# Antibody design against a Micromonospora flavin reductase like domain-containing protein

This site asks an antibody to cover hydrophobic side chains while accommodating the polar groups among them. Leucines, a proline, a valine and a tyrosine lie beside hydroxyls, charges and exposed backbone, mostly on loops and partly on helix. Burying hydrocarbon is generally favorable, but taking water from a polar group is costly unless a new partner replaces it.

The target is a flavin reductase like domain-containing protein from Micromonospora, possibly a single domain of it: MTQRHAPLKPLWVCTADLLNWPCENAKLELVADYEHDRRHLAVDLTALMRQATDDLTRLYSEPPDPAEMHIRFLGWLRSVRNV

The starting binder is an antibody Fv: VH: QVQLVQSGAEVKKPGASVKVSCKASGYTFTDYIMHWVRQAPGQGLEWVGWIVIDEDVAFYAQKFRGRVTMTRDTSISTAYMELSRLRSDDTAVYYCARNLGKDAPGPFAYWGRGTLVTVSS VL: QAVLTQPPSVSGAPGQRVTISCTGSSSNTGRKYKVHWYQQLPGTAPKLLIYGNNKRPSGVPDRFSGSKSGTSASLAITGLQAEDEADYYCQSYDYSYHANVFGGGTQLTVL

Here is the predicted structure of the unmutated complex.
């Protein structure tokens, strides 16, 4: 059974592999899903990063490091060539 | 007064399932995370998992994934832990516990008295 | 996943000072992580003794204290009393595995 690599909120781990979302497989799925709309991938990931920051702040009673969240959600987009 | 009242002792055979309940009172049940911790006879404490009561979202220690389910019924302020495919080494006292605060990391300030689950072959 | 290592046993005479260590096995329990301590008397549920490294809940005598330095935490008990004979557990949270972790426990014997 192939399971989508979606975020389990409010923890934001991957529903399939329990790694921090987006996991490597989630990144592959996102690139495929946004094949014809790559500008919106960064926009949508920025919105998801904000939601995850809010969720994790409530869950842990302190905000996550903003630089770590930026690297986690957006940093990998620089390595996605031809997109 | 915060109270966590657990269901009574259970005796099970290997391969069966058990569902332990934990009824909460003295606080707003949906505002807090509920944890489950077990202790085999003569052994240490072992964290099983937690459930965010409001969101009905549970997360389990790796050892128990695929065999444990944590649920709740907010209408009766009760949390549940179900463990399936029981083995003799699942014999333990199972505790529910609530955090001091509303966040996920401990500490665990309030504990039930525990539910002894005995799995005998 | 993090491992918290405690000595399996310690002992002391009434009036003495004893310490119980709790050492993390990885940086997951490092800087900023909090260590909590529980006392478990025989046949009872654990009781929160120290939280946030060094804070005492209401009702816990001040002869119990906690400290943390780097990856190592310590529970100190001064003026040891017979009723302190119990098992003691440290606990922290592993943010990478999103899991609570207990130490293996320390059995305190009072002479």
């Amino acid at each position: 059974m192939t399971q989508r690599h979606a975020p389990l909120k409010p923890l934001w781990v991957c529903t399939a592999d329990l790694l921090n979302w987006p996991c490597e497989n989630a990144k592959l799925e996102l690139v495929a899903d946004y094949e014809h709309d790559r500008r919106h991938l960064a926009v949508d990931l920025t919105a998801l990063m904000r939601q995850a920051t809010d969720d994790l702040t409530r869950l842990y009673s302190e905000p996550p490091d903003p630089a770590e969240m930026h690297i986690r959600f957006l940093g990998w987009l620089r390595s996605v060539r031809n997109v | 007064q915060v109270q966590l009242v657990q269901s009574g002792a259970e005796v099970k055979k290997p391969g069966a399932s058990v569902k332990v309940s934990c009824k909460a009172s003295g606080y707003t049940f949906t505002d807090y995370i509920m944890h489950w911790v077990r202790q085999a006879p003569g052994q240490g404490l072992e964290w099983v998992g937690w459930i965010v009561i409001d969101e009905d979202v549970a997360f389990y220690a790796q050892k128990f994934r695929g065999r444990v389910t944590m649920t709740r019924d907010t209408s009766i302020s009760t949390a549940y832990m179900e463990l399936s495919r029981l083995r003799s080494d699942d014999t333990a006292v199972y505790y529910c516990a609530r955090n001091l605060g509303k966040d996920a990391p401990g500490p665990f300030a309030y504990w039930g008295r525990g539910t002894l689950v005995t799995v005998s072959s | 996943q993090a491992v918290l290592t405690q000595p399996p046993s310690v002992s002391g005479a009434p009036g003495q000072r004893v310490t119980i260590s709790c050492t993390g096995s990885s940086s997951n329990t490092g800087r900023k992580y909090k260590v909590h301590w529980y006392q478990q008397l025989p046949g009872t549920a654990p009781k929160l003794l120290i939280y946030g490294n060094n804070k005492r809940p209401s009702g816990v005598p001040d002869r119990f204290s906690g400290s943390k330095s780097g990856t190592s935490a310590s529970l100190a008990i001064t003026g040891l009393q017979a009723e302190d004979e119990a098992d003691y557990y440290c606990q922290s949270y592993d943010y990478s595995y999103h899991a609570n972790v207990f130490g293996g426990g320390t059995q305190l014997t009072v002479l």

All structures and outcomes here come from a structure prediction model, and none has been tested experimentally. Numbering runs sequentially along each chain. Binder residues are labeled heavy or light, and unlabeled residues belong to the target. Each mutant is made from and compared with the working design, the best variant so far.

In the starting model, heavy CDR-H2 lies against target Leu8, Pro10, Leu11, Val13 and Leu18. Heavy CDR-H3 meets Leu59, Tyr60 and Ser61, while light CDR-L3 reaches both stretches.

## Aromatic side chains of CDR-H2 and CDR-L3

The first mutant combines heavy F59W with light Y93L, and its predicted affinity is far lower. In the working design, heavy Phe59 rests against Leu11, Val13 and Leu18, and light Tyr93 touches and hydrogen-bonds to Tyr60. The model cannot place the mutant reliably, so added bulk at one position cannot be separated from the loss of a ring and hydroxyl at the other.

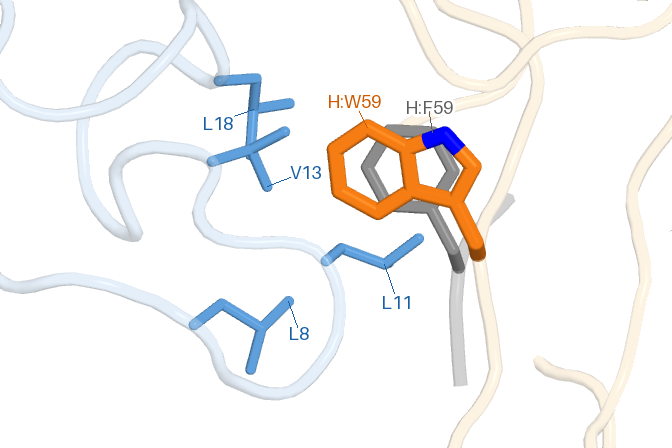
Heavy F59W beside target Leu8, Leu11, Val13 and Leu18, with the old side chain gray, the new one orange and target residues blue. The close-ups each come from a single predicted structure, whose polar contacts are dashed; some don't hold up in repeat predictions, and the text doesn't count them.

Light Y95L has a strongly negative predicted effect. The original CDR-L3 tyrosine lies against Tyr60, and with leucine no dependable binding arrangement emerges. A branched aliphatic group may be a poor substitute for a flat ring here.

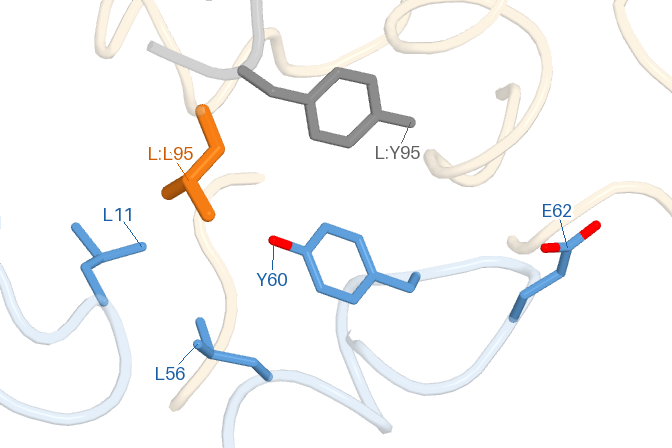
Light Y95L with target Leu11, Leu56, Tyr60 and Glu62.

## CDR-H3 beside target Tyr60 and Ser61

With heavy P105D, the antibody is expected to be a stronger binder. Proline only touches Tyr60, whereas aspartate keeps that contact and hydrogen-bonds to both the backbone and the side chain of Ser61. Its carboxylate plausibly supplies acceptors that proline's ring lacks. This mutant becomes the working design.

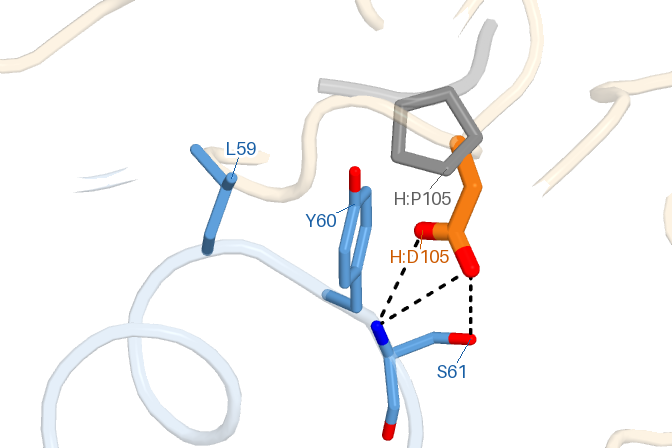
Heavy P105D beside target Leu59, Tyr60 and Ser61.

At the same position, heavy D105T lowers predicted affinity. Threonine still meets Tyr60, but the bonds to Ser61 disappear. Polarity alone seems insufficient, perhaps because a hydroxyl lacks the reach and geometry of the carboxylate. Aspartate stays.

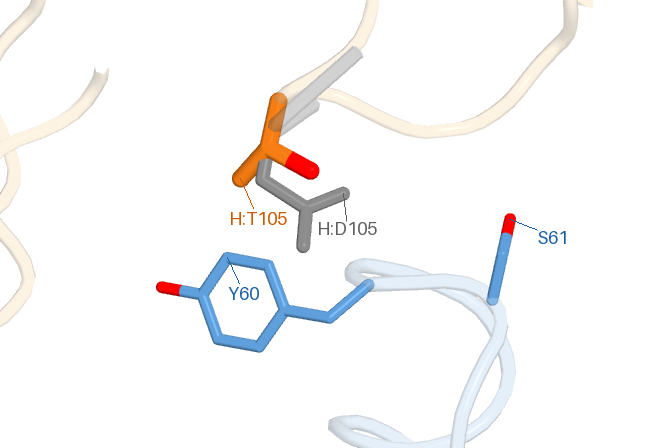
Heavy D105T with target Tyr60 and Ser61.

Pairing heavy D103V with light N100A has a positive predicted effect. Heavy Asp103, which hydrogen-bonds to Ser61 in the starting model, by now only rests against Tyr60 and Ser61. Valine keeps those contacts and adds Leu59, a suitable hydrophobic partner. Light position 100 has no consistent target contact before or after, while nearby light His98 trades packing against Val13 for Tyr60. Valine offers the more visible explanation, but neither swap is tested alone. Both are carried forward.

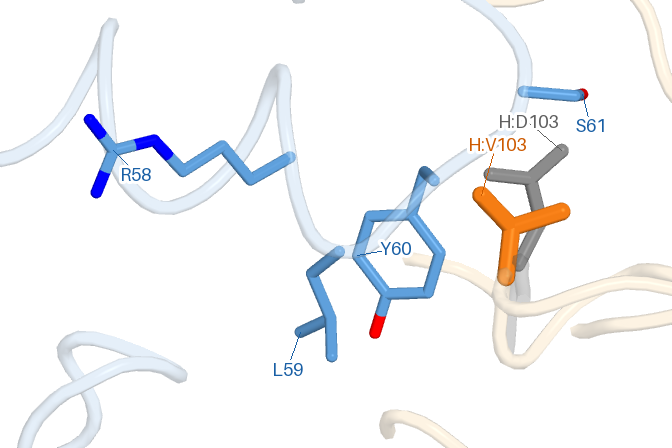
Heavy D103V among target Arg58, Leu59, Tyr60 and Ser61.

## Hydrophobic contacts of the heavy chain

Heavy F59N leaves predicted affinity about the same. Asparagine retains the contact with Leu11 and gives up Val13 and Leu18, which suggests that the ring's wider coverage is dispensable. The working design keeps phenylalanine.

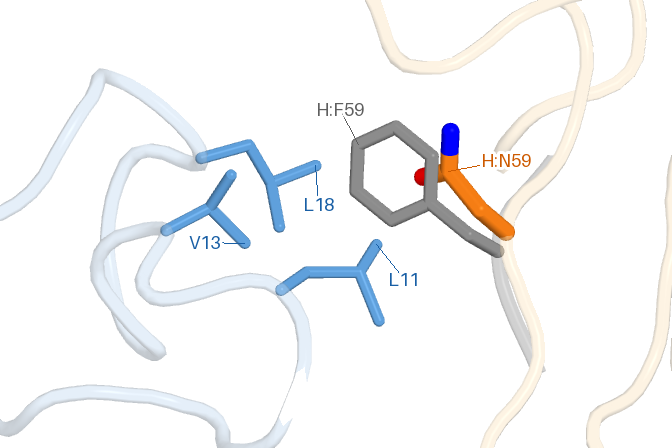
Heavy F59N facing target Leu11, Val13 and Leu18.

The mutant carrying heavy F59L and heavy V103L is expected to be a weaker binder. Heavy Leu59 keeps Leu11 and Leu18 but misses Val13, and heavy Leu103 keeps Tyr60 and Ser61 but misses target Leu59. Since the asparagine mutant loses Val13 without evident cost, suspicion falls on heavy position 103, though the pairing prevents a firm assignment. Neither swap is kept.

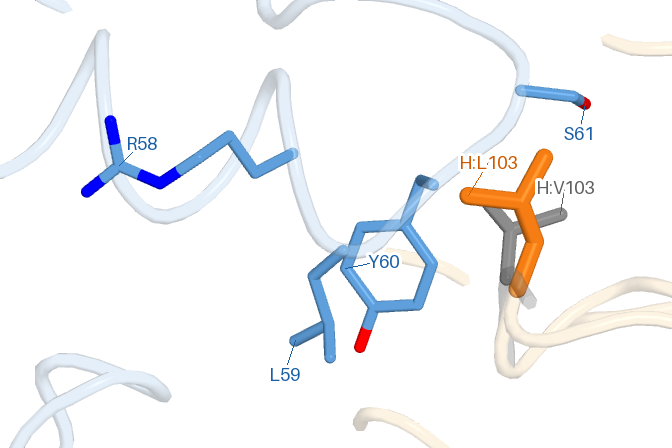
Heavy V103L beside target Arg58, Leu59, Tyr60 and Ser61.

## CDR-H3 and the light-chain loops

Heavy D105L together with light H98I makes the antibody far less likely to bind, by the model. Heavy Asp105 hydrogen-bonds to Ser61, while light His98 touches Leu11 and Tyr60 and hydrogen-bonds to the latter. Neither new side chain can form such bonds. That is a plausible cause, but the mutant's placement is too uncertain to reveal new contacts.

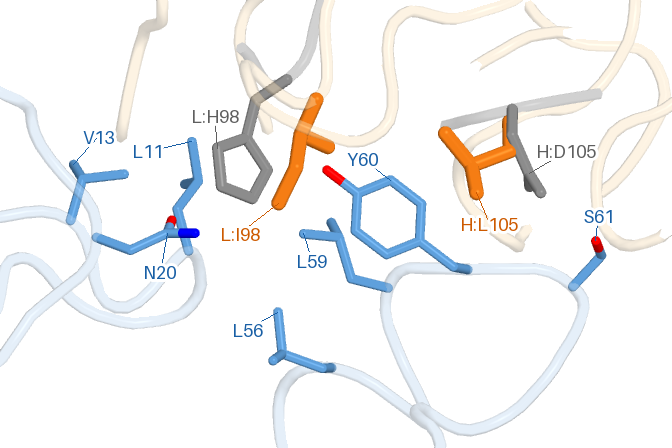
Light H98I and heavy D105L, overlaid on the earlier design's pose, with target residues including Leu11, Tyr60 and Ser61.

For heavy A104I with light Y95F, the predicted effect is negative. Heavy Ile104 preserves the main-chain hydrogen bond to Leu59, but its packing moves from Tyr60 to Leu59. Light Phe95 still meets Tyr60. Elsewhere, heavy Trp50 loses Leu59, light Tyr93 loses its bond to Tyr60, and light His98 shifts its packing from Tyr60 to Val13. The larger isoleucine may disturb its neighbors, although the missing hydroxyl could also contribute.

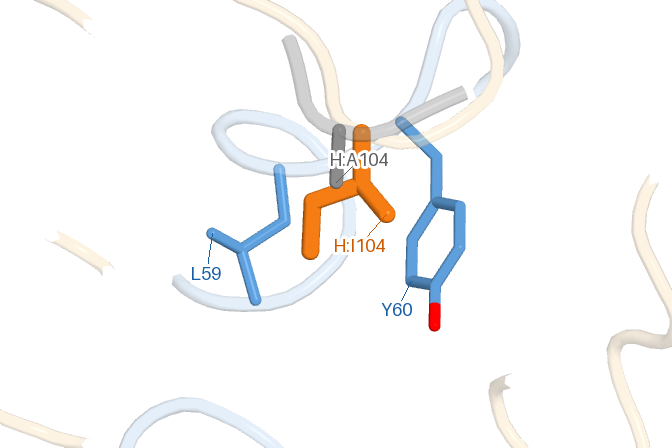
Heavy A104I against target Leu59 and Tyr60.

Light G30N, in CDR-L1, is predicted to be roughly neutral. Neither glycine nor asparagine makes a lasting contact with the target, and the swap is not adopted.

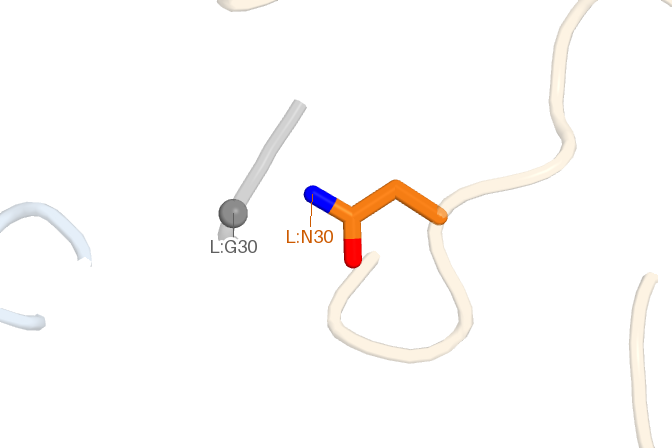
Light G30N, with the old binder overlaid on the new pose and no target residue near enough to draw.

When light Y93N and light H98T are combined, predicted affinity is lower. Both original side chains touch and hydrogen-bond to Tyr60. Light Asn93 makes no consistent contact, and light Thr98 retains only Leu11. These shorter polar groups apparently cannot reach the target tyrosine, though their separate costs are unknown.

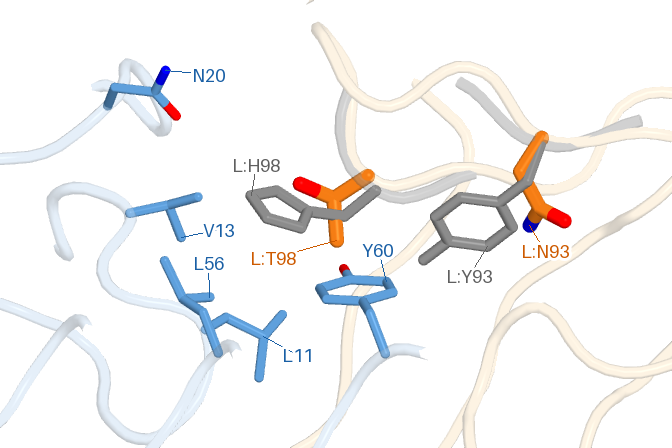
Light H98T and Y93N with target Leu11, Val13, Asn20, Leu56 and Tyr60.

## CDR-H2 and CDR-L3 around target Pro10 and Leu11

Heavy E55R plus light G30S gives a mutant about as likely to bind, by the model. Arginine keeps glutamate's contact with Pro10 and forms a salt bridge to target Asp55, but also approaches the positive charge of Arg58. Attraction and repulsion may cancel. Heavy Val52 gains a contact with Pro10, while light Ser30 has no steady partner on the target. The working design is unchanged.

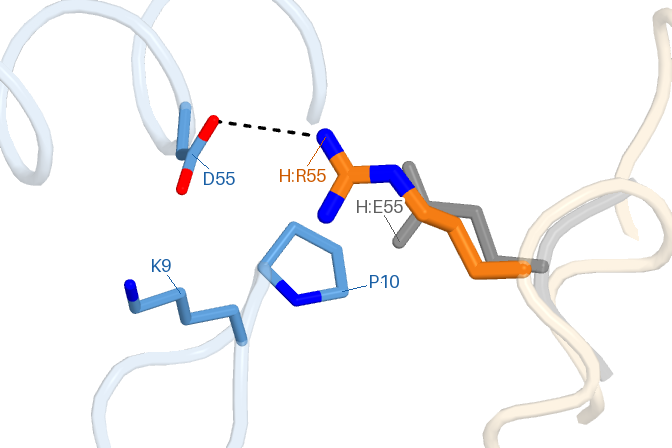
Heavy E55R near target Lys9, Pro10 and Asp55.

Back in CDR-H3, heavy D105H is expected to give a much weaker binder. Aspartate fits against Tyr60 and Ser61 and bonds to the serine, whereas the histidine mutant has no trustworthy modelled position. Histidine can form hydrogen bonds, so its bulk or lack of negative charge may be the obstacle.

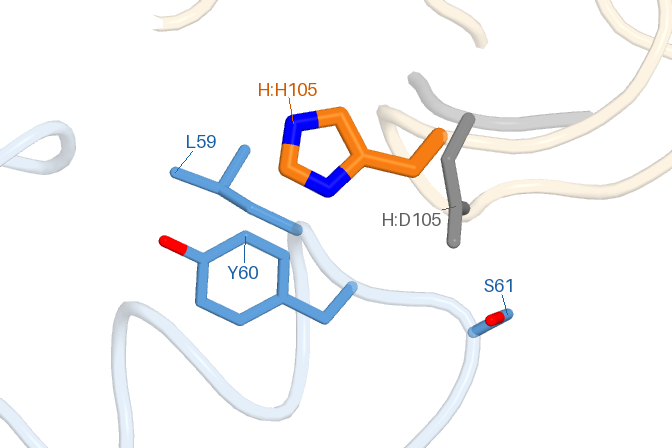
Heavy D105H with target Leu59, Tyr60 and Ser61.

Combining heavy V52I with light Y93R raises predicted affinity. Heavy Val52 only grazes Leu59, while the slightly longer isoleucine lies against both Pro10 and Leu59, plausibly filling a hydrophobic gap. Light Arg93 stays against Tyr60 without tyrosine's hydrogen bond, and light His98 gains a bond to the Leu11 backbone. The benefit cannot be assigned to either swap, and both enter the working design.

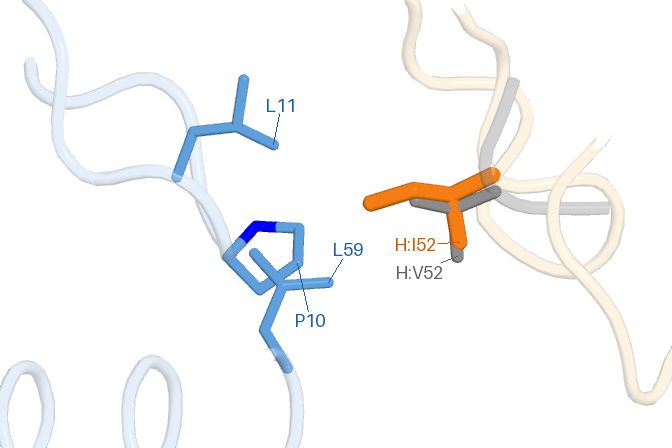
Heavy V52I beside target Pro10, Leu11 and Leu59.

Light H98W has a negative predicted effect. Histidine touches Leu11 and Tyr60, hydrogen-bonding to the backbone of the former and the side chain of the latter. Tryptophan keeps no steady target contact, perhaps because its larger ring cannot occupy the same space. Histidine is retained.

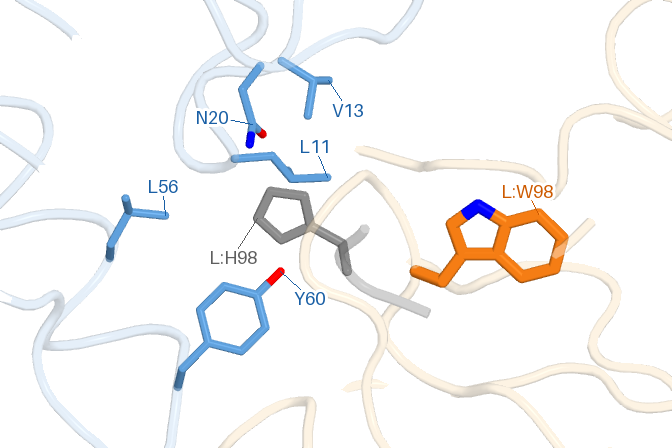
Light H98W with target Leu11, Val13, Asn20, Leu56 and Tyr60.

## The interface as a whole

The best design overall carries heavy V52I, D103V and P105D with light Y93R and N100A. Its predicted affinity is far higher than that of the start, and its interface is modelled with confidence.

Its sequence is: VH: QVQLVQSGAEVKKPGASVKVSCKASGYTFTDYIMHWVRQAPGQGLEWVGWIIIDEDVAFYAQKFRGRVTMTRDTSISTAYMELSRLRSDDTAVYYCARNLGKVADGPFAYWGRGTLVTVSS VL: QAVLTQPPSVSGAPGQRVTISCTGSSSNTGRKYKVHWYQQLPGTAPKLLIYGNNKRPSGVPDRFSGSKSGTSASLAITGLQAEDEADYYCQSRDYSYHAAVFGGGTQLTVL

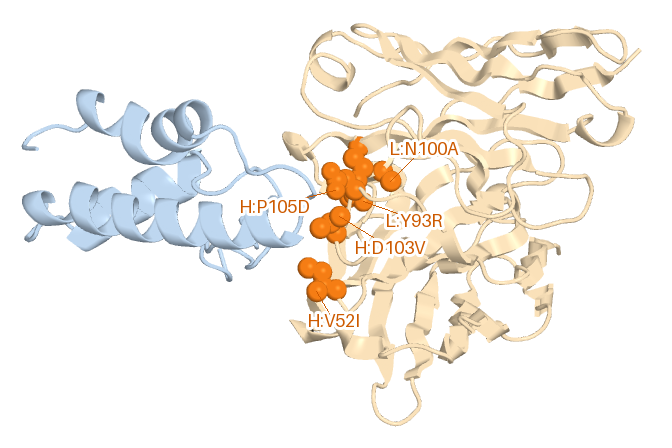
The final complex, with the target pale blue, the binder pale orange and side chains that differ from the start as orange spheres.

The predictions favor a binder that surrounds target Leu59, Tyr60 and Ser61 while also holding Pro10 and Leu11. The clearest polar preferences, each supported by single swaps, are heavy Asp105 bonding to Ser61 and light His98 bridging Leu11 and Tyr60. Light position 95 appears to want an aromatic ring, although it is not among the final contacts.

Hydrophobic cover comes from heavy Trp50, Ile52 and Val103, with small heavy Ala104 bonding to the Leu59 backbone and long light Arg93 reaching Tyr60. These choices rest on contacts or paired swaps and are less certain. Heavy position 59 accepts asparagine, and heavy 55 and light 30 also tolerate the swaps tried, without predicted gain.

The predictions disfavor threonine or histidine at heavy 105, tryptophan at light 98 and leucine at light 95. More tentatively, they argue against enlarging heavy Val103 or Ala104, and against shortening light positions 93 and 98 together.